Side-chain replacements in a minibinder against a putative addiction module antidote protein

The target is a putative addiction module antidote protein from Pseudomonadota.

Target sequence: MAEMFRADPAFAVELLNDILADGDQAELLITLRQMSKAFGGVPRIAEQAGLNPTQLYRTLSERGNPELRSLQAILQAMGLRLAVQPLDRAS

Starting binder sequence: SAEELKKEAFSNVEEVFKEAEEKGEPAEEIKNEVDLAVIVLKQRTKKAKFSSKKEREKAERLLKIVEKGRKKYPDLSSEKLQKELLEYLKKNA

All structures and all effects on binding are computational predictions, not measurements.

1. The candidate changes binder valine 66 to alanine, glutamate 67 to glutamine and leucine 85 to phenylalanine. It ranks level with the starting design, which remains the incumbent. These positions, in helices 3 and 4, make no lasting target contact before or after, which may explain their tolerance.

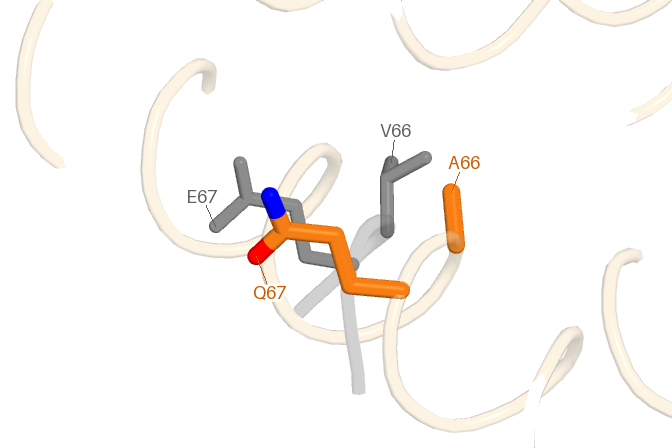
Glutamate 67 to glutamine and valine 66 to alanine, old side chains gray and new ones orange, with no target residue (blue in other close-ups) near enough to draw. Each close-up shows one of several predicted models, with close polar atoms joined by dashes; the description keeps to bonds found in a majority of the models.

2. Asparagine 32 to serine, glutamine 43 to histidine and arginine 44 to lysine, all in binder helix 2, leave the prediction about unchanged and are not kept. His43 retains the hydrogen bond to target Asp18, and both it and Lys44 lie against target Phe11. Binder Glu33 loses its hydrogen bonds to the target, possibly offsetting the added packing.

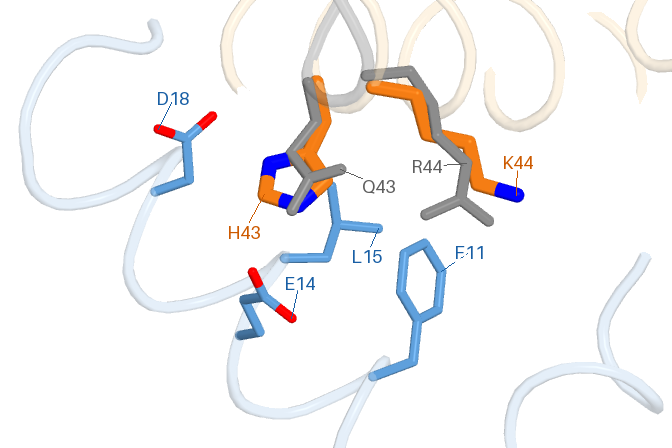
Glutamine 43 to histidine and arginine 44 to lysine, with target Phe11, Glu14, Leu15 and Asp18.

3. Changing aspartate 75 to lysine, in a binder loop, gives a predicted loss. Neither side chain steadily engages the target. Binder Asn32 loses its hold on target Gln34, but nothing at the replaced position accounts for this.

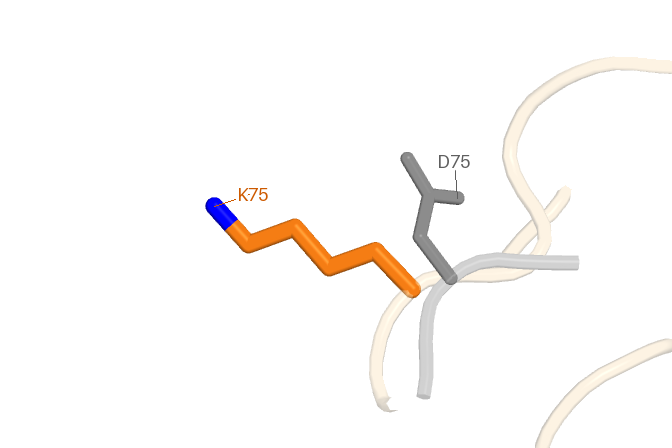
Aspartate 75 to lysine, with no target residue close enough to draw.

4. With arginine 44 changed to isoleucine in helix 2, the candidate ranks far worse. Arg44 only grazes target Phe11, and Ile44 makes no stable contact. So small a difference hardly explains the loss, and the missing positive charge or the poorer fit of a beta-branched residue in a helix may contribute.

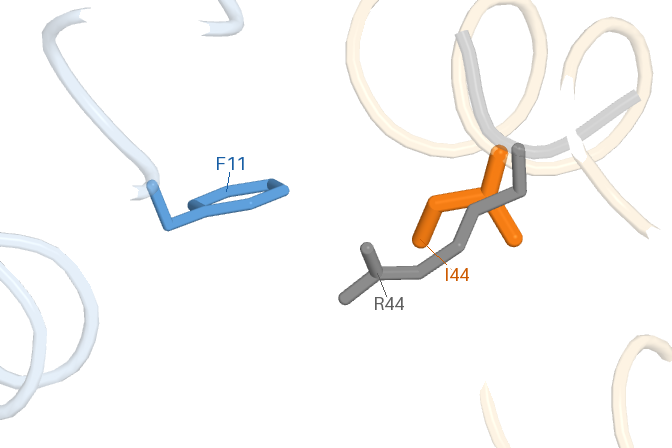
Arginine 44 to isoleucine, with target Phe11.

5. Glutamine 43 to arginine ranks about even with the incumbent, which stays. Gln43 hydrogen-bonds to target Asp18, whereas Arg43 bonds to that residue's backbone and forms salt bridges with target Asp22 and Glu27. Binder Glu33 again loses hydrogen bonds, and this, with the cost of desolvating charges, may cancel the benefit.

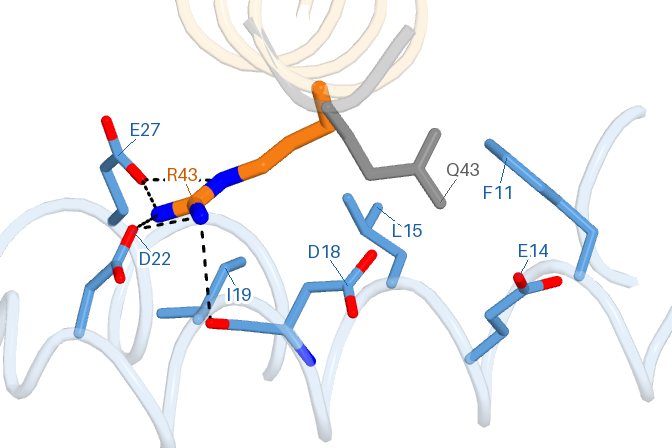
Glutamine 43 to arginine, with target Leu15, Asp18, Ile19, Asp22 and Glu27.

6. Alanine 37 to phenylalanine, in helix 2, comes out behind in the prediction. The ring rests on target Met1, as alanine does, and finds no new partner. Binder Asn12 loses its own contact with Met1, suggesting that the added bulk crowds this site.

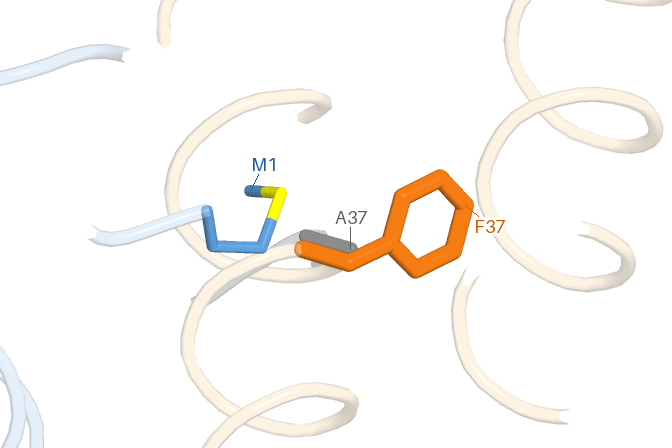
Alanine 37 to phenylalanine, with target Met1.

7. Combining asparagine 32 to arginine, isoleucine 39 to tryptophan and lysine 42 to phenylalanine produces a large predicted loss. In the incumbent, Ile39 sits among target Leu15, Ile19, Glu27 and Ile30, and Lys42 pairs with Glu27. The candidate cannot be placed reliably on the target, so overcrowding and a broken salt bridge are only possible causes.

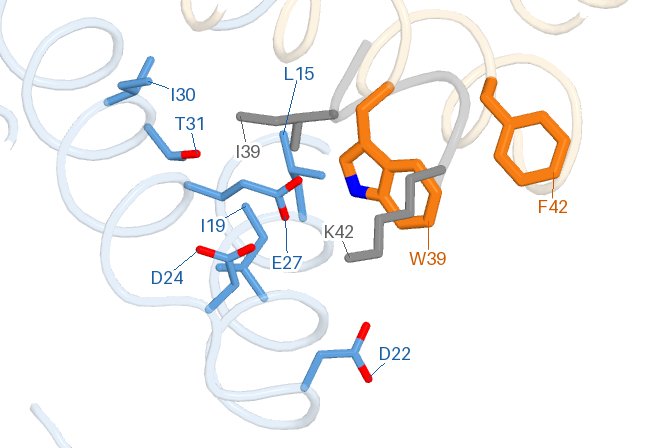
Isoleucine 39 to tryptophan and lysine 42 to phenylalanine, with target Leu15, Ile19, Glu27 and Ile30.

8. Glutamate 33 to glutamine, aspartate 35 to phenylalanine and arginine 44 to lysine, all in helix 2, together rank better, and the candidate becomes the incumbent. Where Asp35 touches only target Ile30, Phe35 spreads across Ala26, Glu27, Ile30 and Glu62. Lys44 settles against target Phe11, while Gln33 gives up the hydrogen bonds of Glu33. Covering nonpolar surface and removing a negative charge near two target glutamates plausibly helps, although no replacement is isolated.

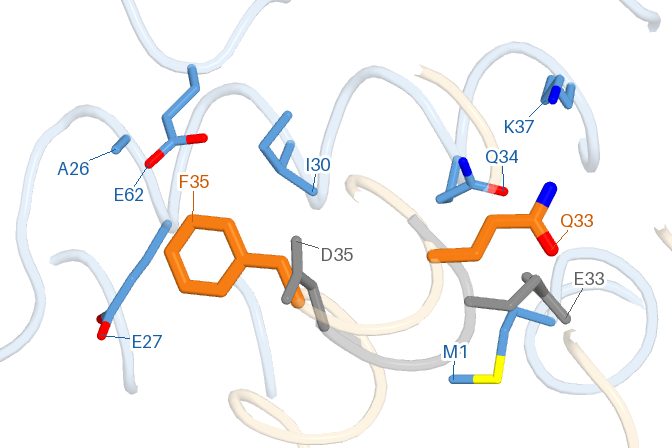
Glutamate 33 to glutamine and aspartate 35 to phenylalanine, with target Met1, Ala26, Glu27, Ile30, Gln34 and Glu62.

9. The candidate carrying asparagine 32 to serine, phenylalanine 35 to aspartate and threonine 45 to isoleucine comes out far behind in the prediction. Asp35 keeps only target Ile30 of the ring's partners. Ser32 gains hydrogen bonds to target Arg33 and Gln34, and binder position 45 stays out of contact. Losing the ring is the likeliest cause, though the replacements act together.

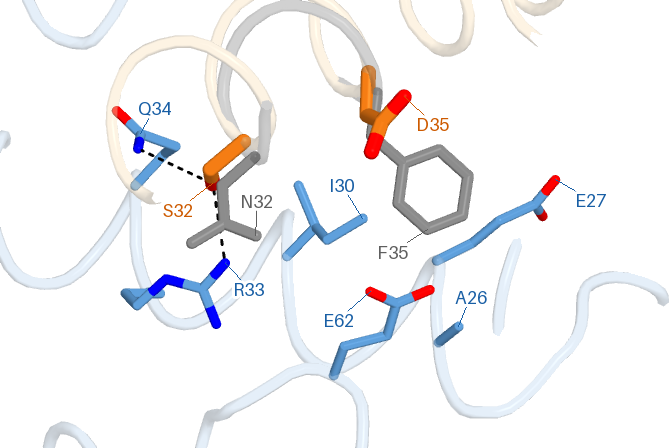
Phenylalanine 35 to aspartate and asparagine 32 to serine, with target Ala26, Glu27, Ile30, Arg33, Gln34 and Glu62.

10. Glutamate 25 to arginine, in the loop before helix 2, ranks worse. Glu25 forms a salt bridge with target Lys37, whereas Arg25 finds no regular partner. This basic part of the target appears to prefer an acidic neighbor.

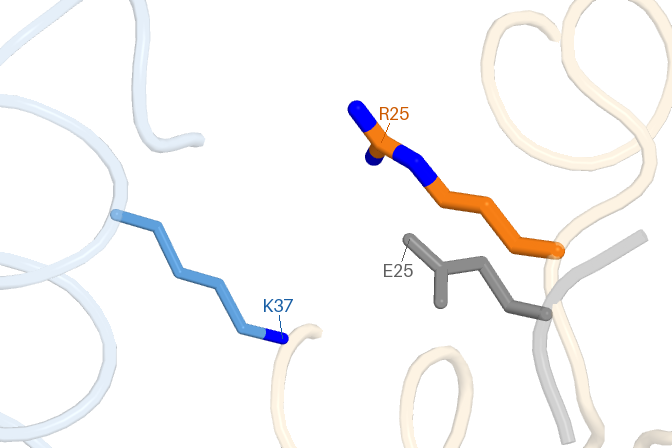
Glutamate 25 to arginine, with target Lys37.

11. Glutamate 15 to lysine, lysine 31 to glycine and phenylalanine 35 to valine bring a large predicted loss. Val35 reaches only target Ile30, and the faint contacts of binder positions 15 and 31 disappear. Valine may be too small to stand in for the ring, and glycine may also destabilize helix 2.

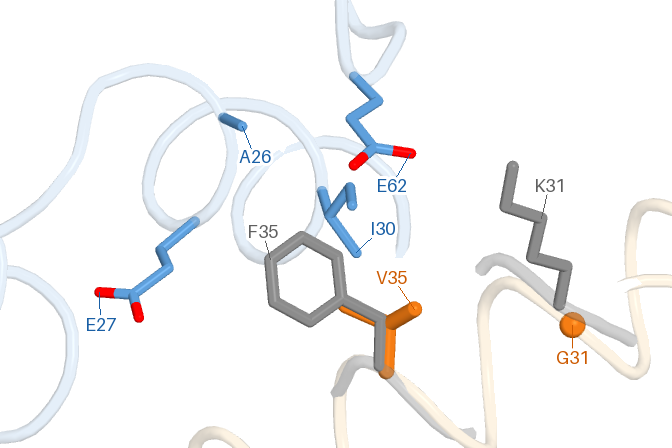
Phenylalanine 35 to valine and lysine 31 to glycine, with target Ala26, Glu27, Ile30 and Glu62.

12. Changing glutamate 19 to aspartate, glutamate 29 to histidine and lysine 31 to leucine puts the candidate far behind in the prediction. The incumbent's Glu29 pairs with target Arg33 and Lys37, and its Glu19 hydrogen-bonds to the backbone of target Met1. Removing the charge at 29 could matter, but the modelled complex is too uncertain to show new contacts.

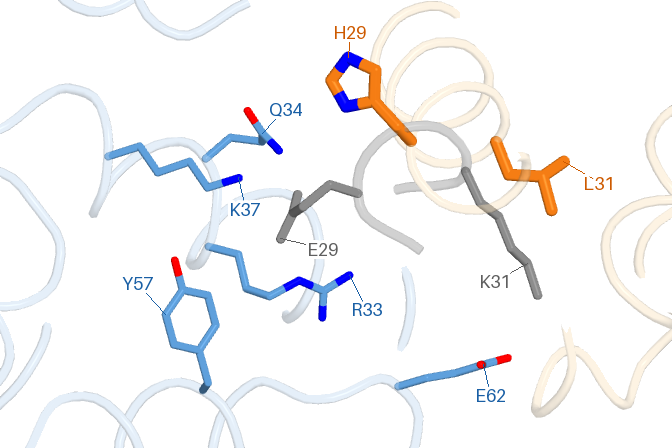
Glutamate 29 to histidine and lysine 31 to leucine, with target Arg33, Gln34, Lys37, Tyr57 and Glu62.

13. Lysine 44 to valine ranks far worse. The contact with target Phe11 vanishes, and binder Gln43 and Lys47 lose contacts with target Asp22 and Asp18, respectively. As with isoleucine in candidate 4, the position seems to need a long, positively charged side chain rather than a branched hydrophobic one.

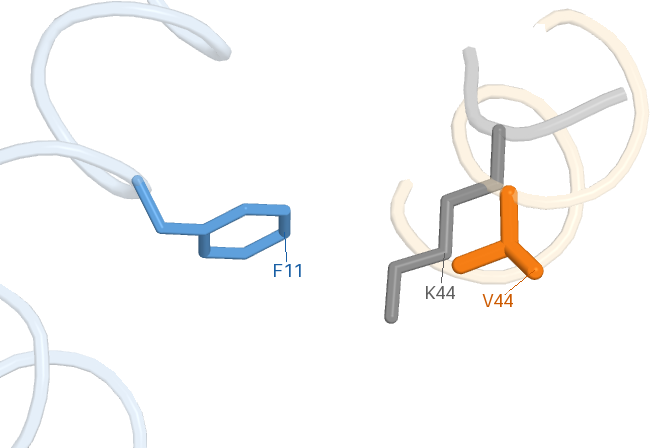
Lysine 44 to valine, with target Phe11.

14. Glutamine 33 to tyrosine, phenylalanine 35 to glutamate and lysine 46 to phenylalanine give a large predicted loss. No dependable bound arrangement emerges. An acid at 35 could repel target Glu27 and Glu62, and Phe46 cannot keep the lysine's salt bridge to target Asp22, but these effects cannot be separated.

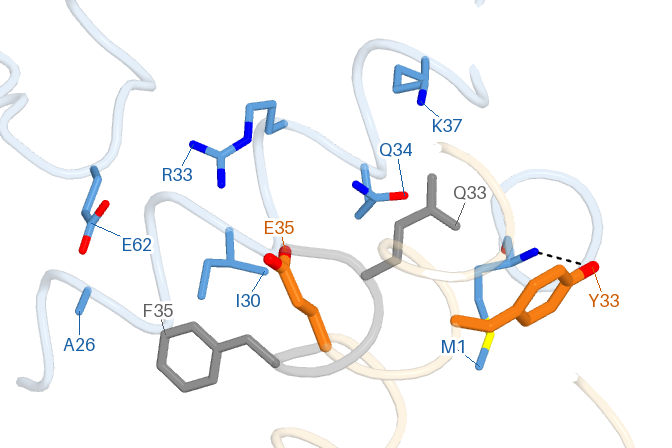
Phenylalanine 35 to glutamate and glutamine 33 to tyrosine, with target Met1, Ala26, Ile30, Gln34, Lys37 and Glu62.

15. Asparagine 12 to glutamate, in helix 1, comes out behind in the prediction. Both side chains lie against target Met1, but binder Val16 now loses Met1 and binder Lys44 loses target Phe11. The longer, charged residue may shift how the binder sits.

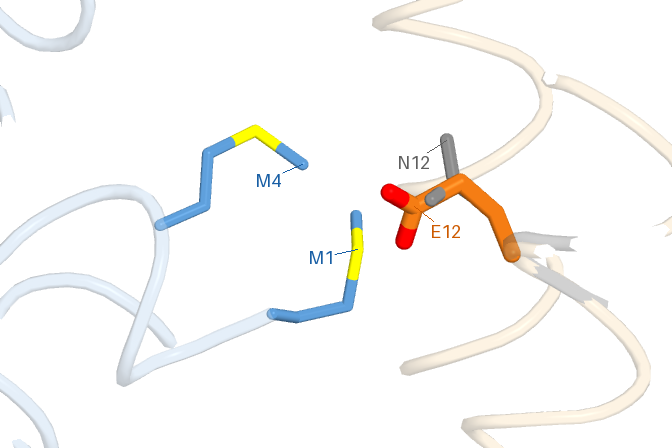
Asparagine 12 to glutamate, with target Met1 and Met4.

16. Glutamine 43 to asparagine yields a predicted gain, and the candidate becomes the incumbent. Asn43 stays against target Leu15 and hydrogen-bonds to target Asp18 instead of Asp22. The shorter amide may be held in place at less cost in flexibility. Some packing is lost, however, so the contacts do not fully explain the gain.

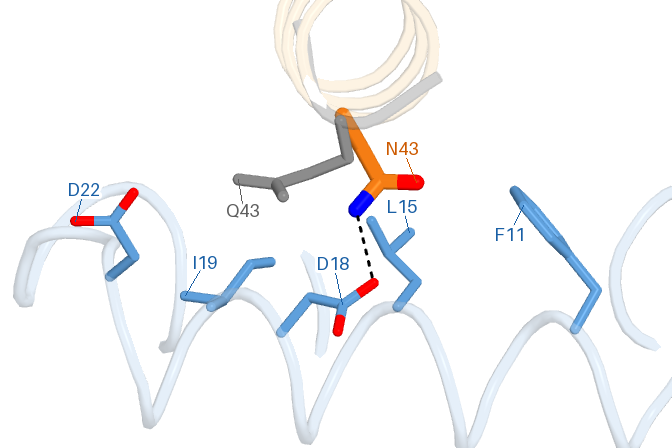
Glutamine 43 to asparagine, with target Leu15, Asp18 and Asp22.

17. With glutamate 19 to aspartate, isoleucine 39 to threonine and asparagine 43 to histidine, the candidate roughly ties the incumbent and is not adopted. Asp19 loses the bond to target Met1, and Thr39 no longer reaches target Ile30. His43 packs more broadly, over target Leu15, Asp18 and Ile19, and hydrogen-bonds to Glu27, which may compensate.

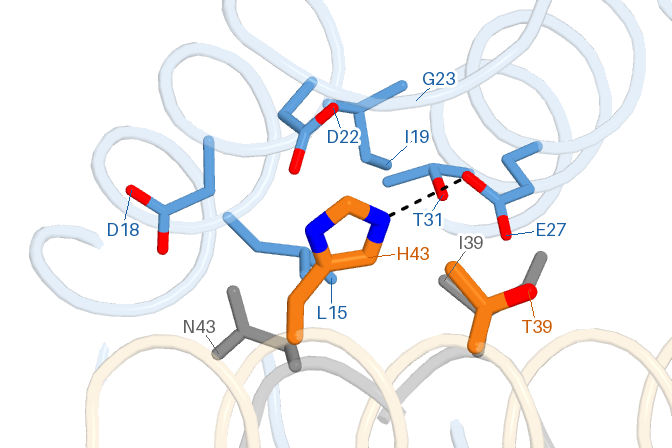
Asparagine 43 to histidine and isoleucine 39 to threonine, with target Leu15, Asp18, Ile19 and Glu27.

The best design is candidate 16, which ranks far better than the start in the prediction. It carries glutamate 33 to glutamine, aspartate 35 to phenylalanine, glutamine 43 to asparagine and arginine 44 to lysine.

Final binder sequence: SAEELKKEAFSNVEEVFKEAEEKGEPAEEIKNQVFLAVIVLKNKTKKAKFSSKKEREKAERLLKIVEKGRKKYPDLSSEKLQKELLEYLKKNA

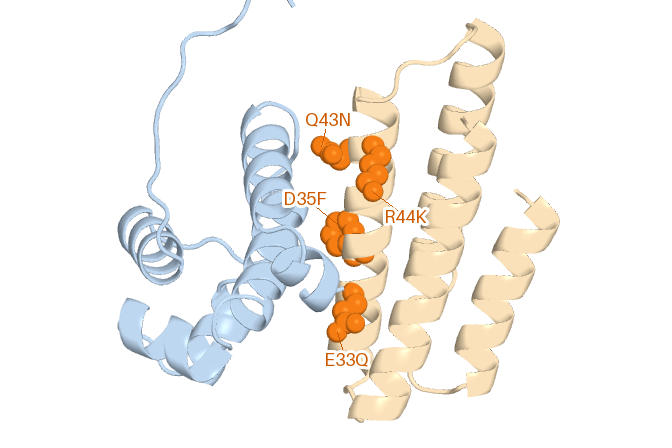
The final complex, with the target pale blue, the binder pale orange and side chains that differ from the start as orange spheres.

The predictions favor a binder whose helix 2 presents a nonpolar strip. Phe35 covers target Ala26 and Ile30, Leu36 meets target Met1 and Phe5, Ile39 meets target Ile19 and Ile30, and Val40 meets target Phe11. An aromatic ring at 35 appears valuable, although it is never varied alone. Beside the strip, the preferred binder residues are a small alanine at 37, asparagine at 12 and 43, and a long basic side chain at 44.

Complementary charges flank this strip in the model: binder Glu25 and Glu29 face the target's Arg33 and Lys37 patch, while binder Lys42, Lys46, Lys47 and Arg70 pair with target acids. The predictions disfavor beta-branched hydrophobic residues at 44, a bulky ring at 37, glutamate at 12, and charge reversal at 25 or, for unclear reasons, at 75. On the weaker evidence of combined replacements, they also favor keeping the ring at 35, a moderate size at 39 and the charges at 29, 42 and 46.